Shaping a minibinder for a MarR-type protein

A histidine in a loop marks the middle of this binding site, offering a ring that can both pack and hydrogen-bond. To one side runs an arginine-rich helix, and to the other lie a glutamate and a patch of mostly uncharged residues. The target is an HTH marR-type domain-containing protein from Ktedonobacterales, and the binder is a helical miniprotein of 63 residues.

Target sequence: MRAKRNASKAHAHPASSQEQEPLNTGIARVLPERLLTDQAYLLGRLGREARRQFTQVLSAWELHPSHYGILLLLEAIGQASQQHLARTLTIDRANMVTLLDTLEERGFIERQADPRDRRRHVVKLTASGQEELQQIRQARAKTDEAFFAGLDNEEQGTLHRLLVKLFNSLTEDHEM

Starting binder: NLFDYYKKELLKIGEKHDDPKEALDAMIEFIFENADEISEEAEMDLQLFAFKYLYRLKKEASQ

Modelled complex:
Amino acid sequence: MRAKRNASKAHAHPASSQEQEPLNTGIARVLPERLLTDQAYLLGRLGREARRQFTQVLSAWELHPSHYGILLLLEAIGQASQQHLARTLTIDRANMVTLLDTLEERGFIERQADPRDRRRHVVKLTASGQEELQQIRQARAKTDEAFFAGLDNEEQGTLHRLLVKLFNSLTEDHEM
Amino acid sequence: NLFDYYKKELLKIGEKHDDPKEALDAMIEFIFENADEISEEAEMDLQLFAFKYLYRLKKEASQ
């Protein structure tokens, strides 16, 4: 029995007693409903949607989430070599060069040749980069707020607890 | 050669738009529309390819 709250006893939207199952249960026609019962698939699709929304928000600033990742890391550690950034963020060398070129052209980072090895660069945030990072954080927070808005505060807290519990069970050890 | 296929499709999308920002938005939308067929690694590489296209066009236009 569905526990749908129908606040519309004044304006009822009665559920039809003709709740029909699909007449054709072929895999292709049932996939959307079947996918909603598959928790692992649903979790993957929600993760992709969250990435899509953040990528879309950042594209308005003509930046990619990987640019944001670089700025975050530099804020945390102060400065780093190009190679350190690439390894830590798991970004290949060619893509890292392109990402840093964009950030430098925009004035968000500066690069200096390492005096001990002129093929290496030391990368730092600029004041403009720190300001940009703060604005991106605000946009990230708004994106997250909107993404979870279908859940109330108690539901969001429960979800967070369950996600942490699941994450810890998969990354710590296999003893239950 | 699925990755090369998607790069070619992105270039076709880019050529349909005169405005670099509109081209980027269309490319990103296309990548996510096809995400079920693309690994996460390839997805990121295609997204960065689209941003590289945007920056090249803006650099050429700013002469």

Every structure here is computed, and every verdict on binding comes from a predicted score, with nothing measured.

At the start, the binder's third helix lays Q47, L48 and F51 against that histidine, target H64, while its second helix sets F32 against target R48, R51, R52 and T55. All substitutions are in the binder, and each design is compared with the incumbent, the best design so far.

The design K21->F + E40->Q + Y55->H is a poorer predicted binder. It yields no reliable pose, so only the old contacts can guide us. K21, in the second helix, hardly reaches the target. In the third helix, E40 forms a salt bridge with target R51 and Y55 hydrogen-bonds to the backbone of target E62. Any of the changes could be responsible.

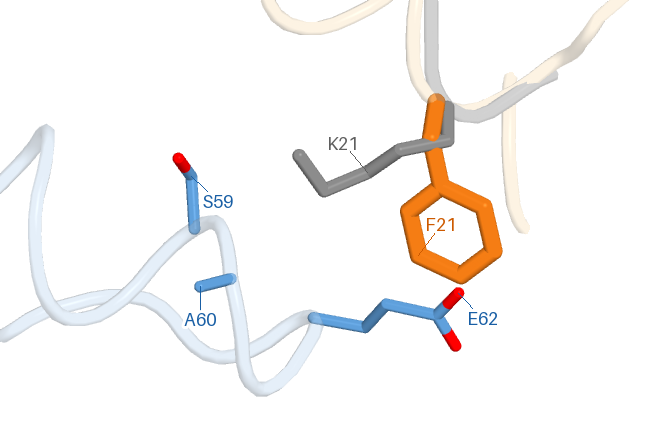
K21->F is laid onto the earlier pose near target S59, A60 and E62, with the old side chain gray, the new one orange and target residues blue. Throughout, dashed lines are the polar contacts of just the one model drawn; some don't hold up in repeat predictions, and the text doesn't count them.

D45->P + F51->R + L54->Q, all in the third helix, is predicted to destabilize the complex. No dependable pose emerges. Proline removes a negative charge near target D92, but it gives up a hydrogen bond to target N95 and may distort the helix. Arginine puts a charge where F51 packs against target S59, E62, L63 and H64.

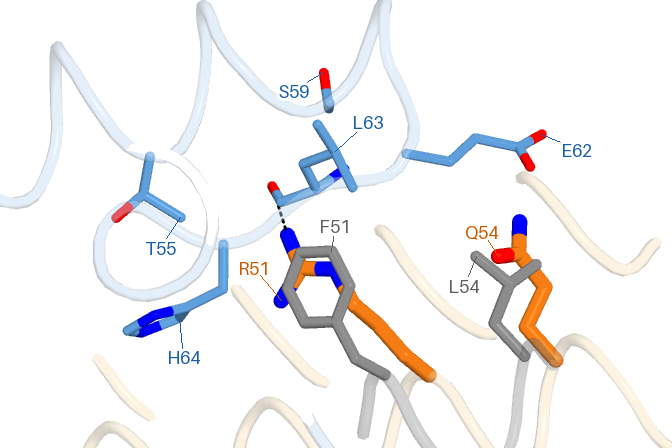
F51->R and L54->Q are shown with target T55, S59, E62, L63 and H64.

With K21->D + Q47->R + K58->E, the result is a predicted loss, and the binder's placement is uncertain. In the incumbent, Q47 hydrogen-bonds to target H64, and K58, late in the third helix, pairs with target E62. Reversing that lysine's charge plausibly turns attraction into repulsion.

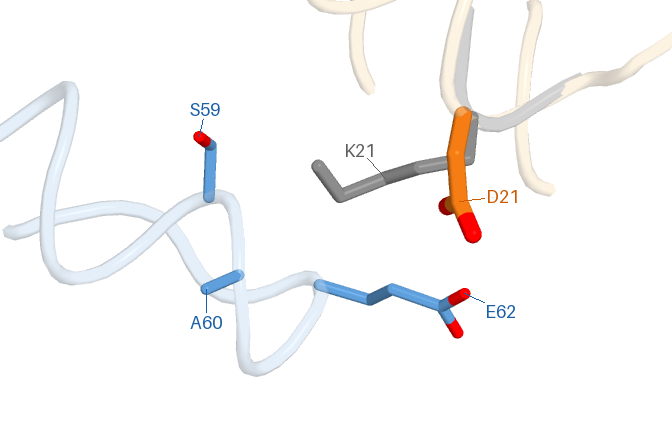
K21->D is overlaid on the earlier pose beside target S59, A60 and E62.

F32->H + E40->P is inferior by the score. Histidine offers less nonpolar surface than F32 to the target's arginine-rich helix, and proline cannot keep the salt bridge to target R51. Without a trustworthy pose, these remain possible explanations only.

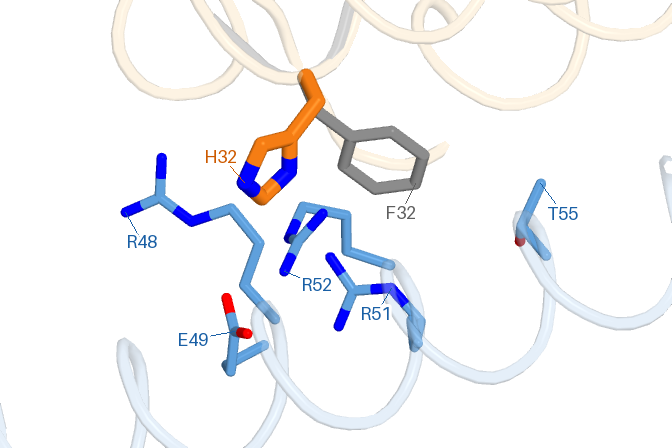
F32->H is placed on the earlier pose among target R48, R51, R52 and T55.

K21->Y + E40->P + Q47->E gives a predicted loss, again with no settled pose. The bridge from binder E40 to target R51 is removed just as the glutamine beside target H64 becomes an acid and position 21 gains a ring, and the effects cannot be separated.

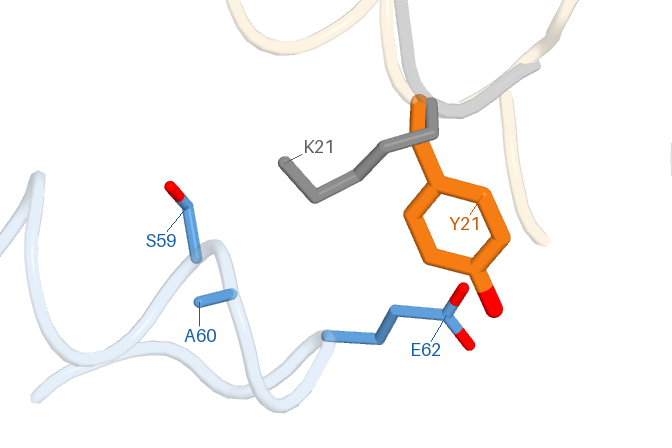
K21->Y is superimposed on the earlier pose near target S59, A60 and E62.

L24->F + A35->G + K59->I makes a poorer predicted binder, one that cannot be placed with confidence. L24, in the second helix, only grazes target S59. Glycine removes the loop methyl group that rests on target R48, and isoleucine forfeits the third helix's salt bridge to target E105, either of which could matter.

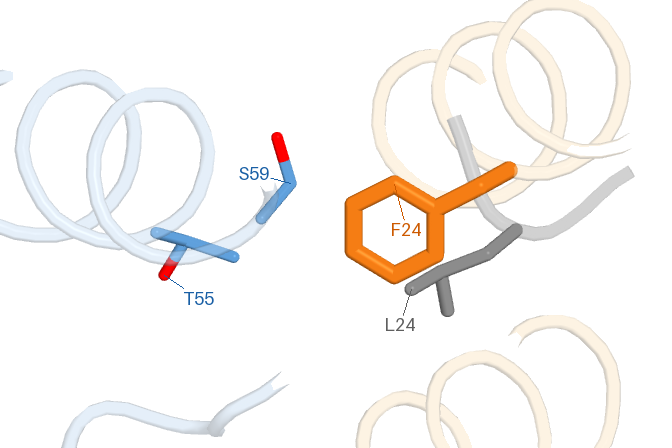
L24->F is shown beside target T55 and S59.

L24->Y + Y55->S is about level by the score, so the starting design remains the incumbent. Binder Y24 now packs against target S59, while S55 gives up the tyrosine's contacts with target E62, H67 and T102. The pose shifts, and binder Q47 trades its hydrogen bond to target H64 for one to T55. New contacts may be offsetting lost ones.

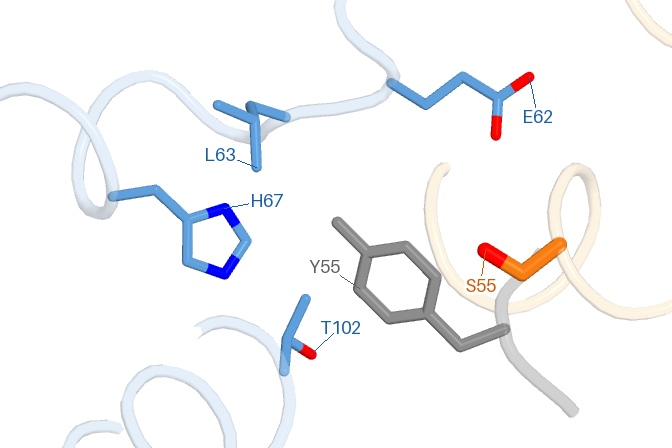
Y55->S is shown with target E62, L63, H67 and T102.

E40->R + F51->V is predicted to destabilize the complex. The new pose is unresolved, but arginine would face target R51 with a like charge, and valine is probably too small to cover the target loop as F51 does.

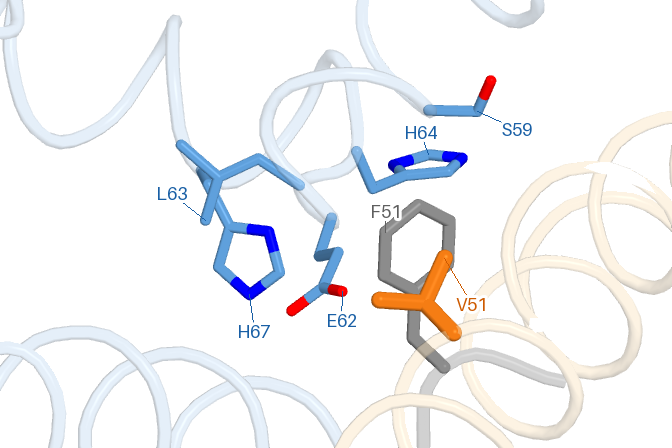
F51->V appears against target S59, E62, L63, H64 and H67.

M44->D + Q47->E, both in the third helix, is predicted to stabilize the complex and becomes the incumbent. M44 only brushes the target, whereas D44 forms a salt bridge with target R51. E47 keeps the hydrogen bond to target H64. The backbone of binder A35 and I38 also gains hydrogen bonds to target R48, although binder D25 loses its bond to target S59. Turning a nearly idle side chain into a partner for arginine is a likely contributor.

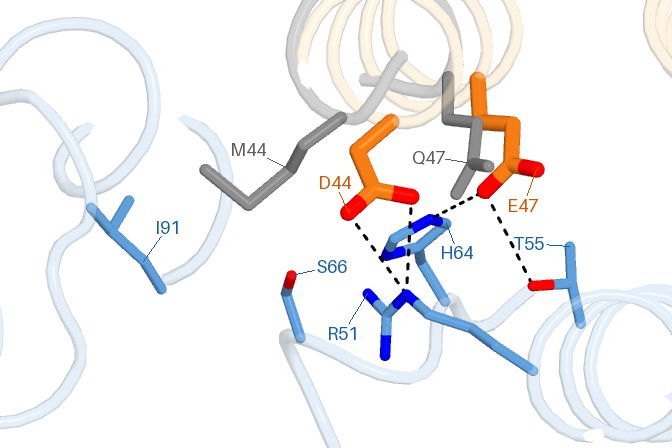
M44->D and Q47->E are shown with target R51, T55, H64, S66 and I91.

F32->W + L54->M is superior by the score and is carried forward. The partners stay the same: position 32 lies against target R52, T55 and Q56, and position 54 against target E62. A broader ring or a more flexible chain may fit more closely, but the contacts alone do not explain the result.

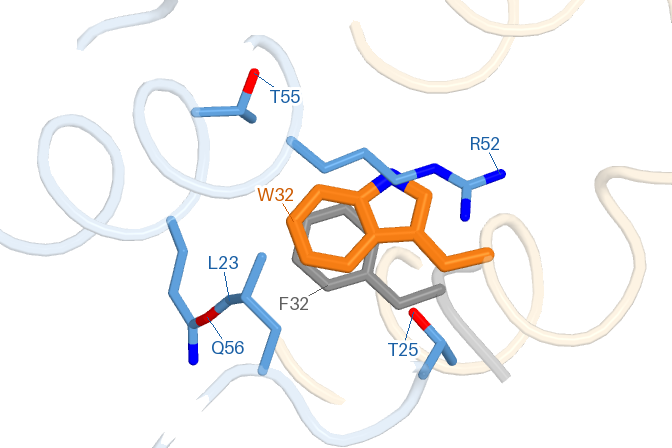
F32->W is shown near target R52, T55 and Q56.

D25->Q + M54->Y brings a large predicted loss. Position 25, in the second helix, scarcely meets target S59 before or after. Y54 adds a hydrogen bond to target E62, yet the pose moves and binder K58 stops packing on that glutamate. The bulky ring may crowd its neighbor, a reminder that a new hydrogen bond has to be weighed against what moves around it.

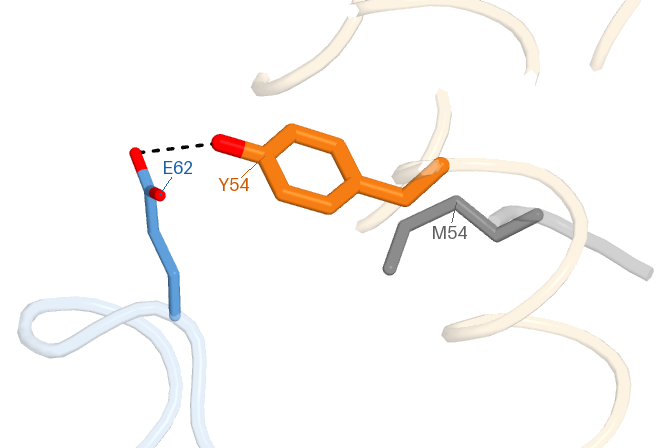
M54->Y is shown beside target E62.

D36->L + K58->R is inferior by the score. D36, in the loop between the second and third helices, forms a salt bridge with target R45, while leucine finds no lasting contact. R58 preserves the bridge to target E62 but not the lysine's packing. Removing an acid from so basic a neighborhood is a plausible cost.

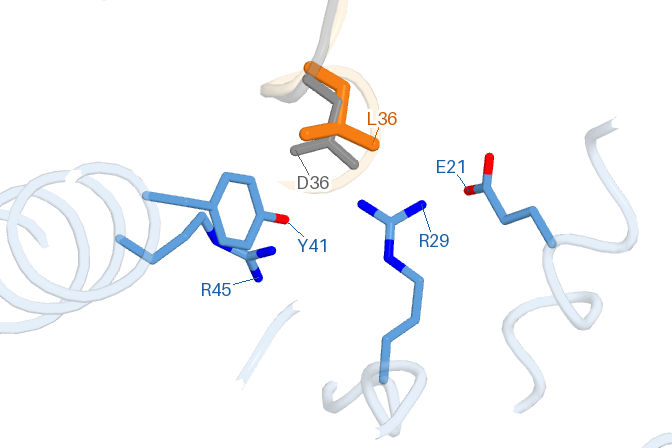
D36->L appears with target E21, R29, Y41 and R45.

I38->V + E40->P + L48->I is a better predicted binder and takes over as the incumbent. V38 keeps the loop's backbone hydrogen bond to target R48, and P40 packs on that arginine as E40 did. I48 reaches target L99 as well as H64 and N95, which may improve the nonpolar fit. Proline at 40 appeared in earlier predicted losses, but binder D44 now pairs with target R51, perhaps making E40 dispensable. Proline is also often tolerated at the start of a helix.

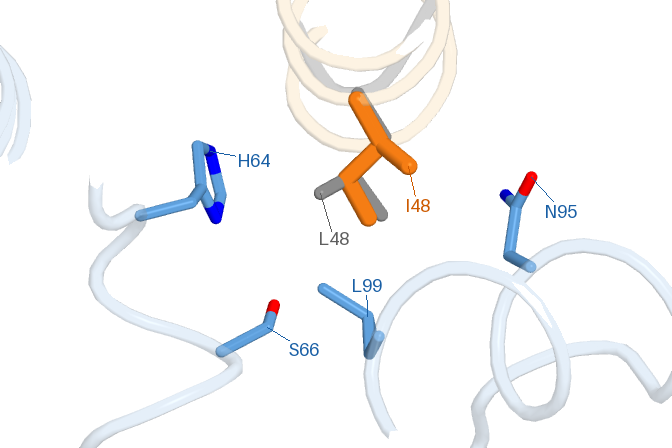
L48->I is shown among target H64, S66, N95 and L99.

D36->E + E43->R + Y55->W is predicted to destabilize the complex severely. D36 bridges target R45 and R52, but the longer E36 holds no steady contact, suggesting that reach matters as well as charge. In the third helix, E43 pairs with target R48 and R52, whereas R43 sets a like charge beside R48. W55 packs on target T102 and R106 but loses the bond to the E62 backbone, and the whole pose shifts.

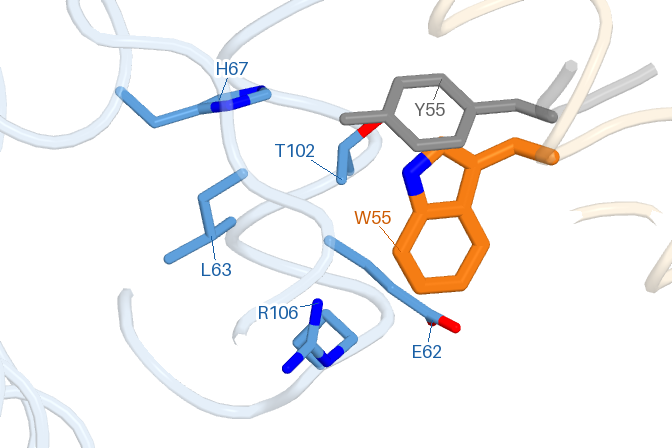
Y55->W is shown with target E62, H67, T102 and R106.

I28->L + W32->H yields a predicted gain, and both second-helix substitutions are kept. L28 rests on target T55, where I28 had no stable contact. H32 retains the tryptophan's packing partners and adds a hydrogen bond to target Q56 and a backbone hydrogen bond with R52. A small polar ring seems to suit this polar surface. Histidine here was earlier part of a predicted loss, so its value may depend on the surrounding residues.

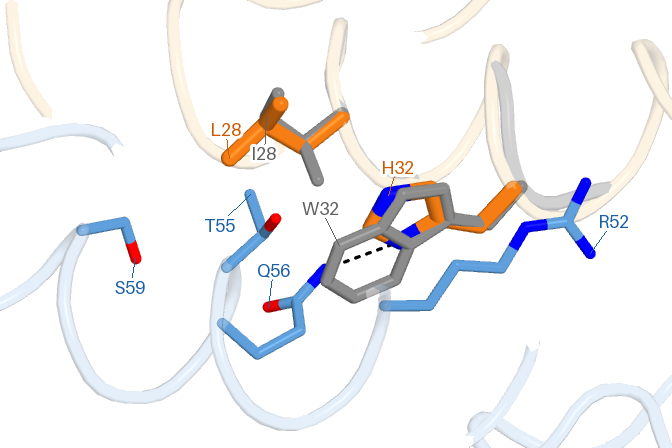
I28->L and W32->H are shown with target R52, T55, Q56 and S59, with the old binder laid onto the new pose.

D44->Q + E47->T + M54->H is far inferior by the score, and no credible pose remains. Glutamine cannot keep the salt bridge to target R51, and threonine is probably too short to hydrogen-bond with both target T55 and H64 as E47 does. Replacing the methionine on target E62 may add to the cost.

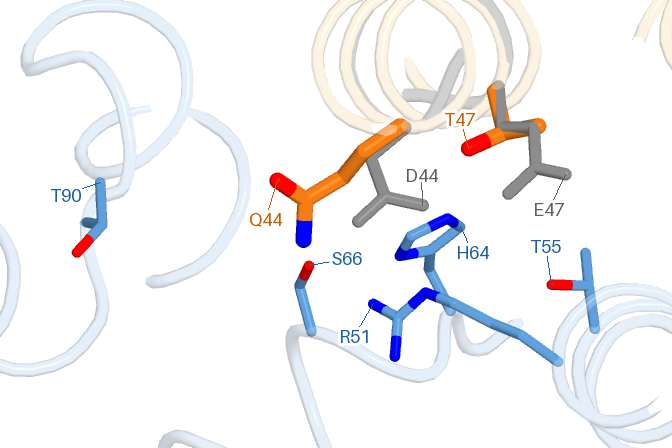
D44->Q and E47->T are laid onto the earlier pose near target R51, T55 and H64.

E43->M + F51->M is a much poorer predicted binder. M43 loses the salt bridges to target R48 and R52. M51 still touches target E62 and L63 but no longer S59 or H64. As the pose shifts, binder H32 and D36 also lose polar contacts with target R52. Weakening the charged patch and the loop packing together may explain the size of the drop.

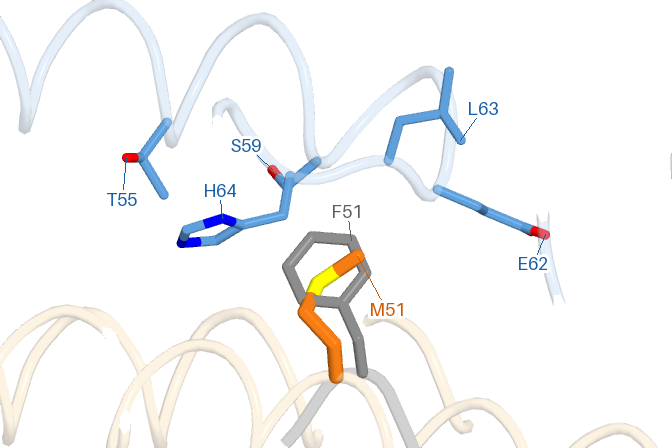
F51->M is shown against target S59, E62, L63 and H64.

E15->K + K21->N + D25->Q is superior by the score and becomes the incumbent. K15, in the first helix, makes no steady target contact, just as E15 made none, and N21 only skims target E62. In a shifted pose, Q25 hydrogen-bonds to target S59, while binder H32 loses its bond to target Q56. Glutamine's longer reach may help, although it made no such bond when paired with M54->Y.

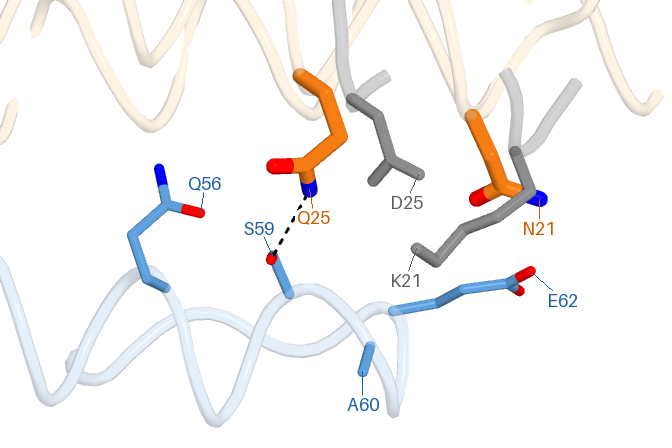
K21->N and D25->Q are shown with target Q56, S59, A60 and E62.

That design is the best overall and a far better predicted binder than the start, with a confidently modelled interface. It carries E15->K + K21->N + D25->Q + I28->L + F32->H + I38->V + E40->P + M44->D + Q47->E + L48->I + L54->M.

Final binder: NLFDYYKKELLKIGKKHDDPNEALQAMLEFIHENADEVSPEAEDDLEIFAFKYMYRLKKEASQ

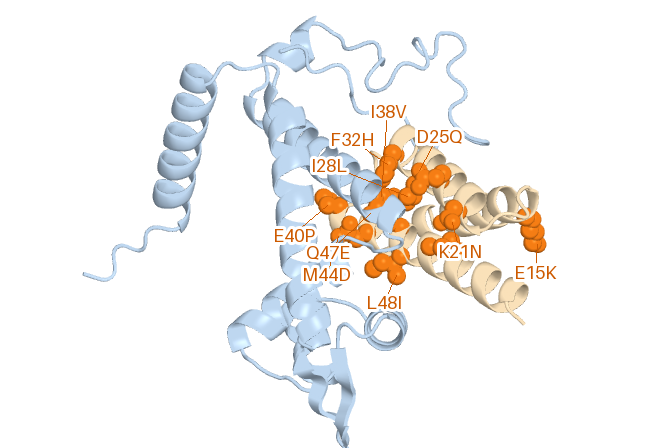
The whole final complex is shown with the target pale blue, the binder pale orange and the side chains that differ from the start as orange spheres.

Because substitutions always came in groups, the preferences of single positions are inferences. Above all, the predictions favor acids facing the target's arginines: aspartate at binder position 36 for target R29, R45 and R52, glutamate at 43 for R48 and R52, and aspartate at 44 for R51. Around target H64, they favor a hydrogen-bonding glutamate at binder position 47, a branched nonpolar residue at 48 and phenylalanine at 51. Along the binder's second helix, Q25, L28 and H32 suit target S59, T55 and Q56, while binder M54, Y55 and K58 surround target E62.

The predictions disfavor designs that neutralize or reverse the acids at binder positions 36, 43 and 44, replace the ring at 51, put a ring at 54 or exchange the lysine at 58. What they reward is a binder that answers the arginine-rich helix with well-placed negative charge and keeps close packing over the histidine loop.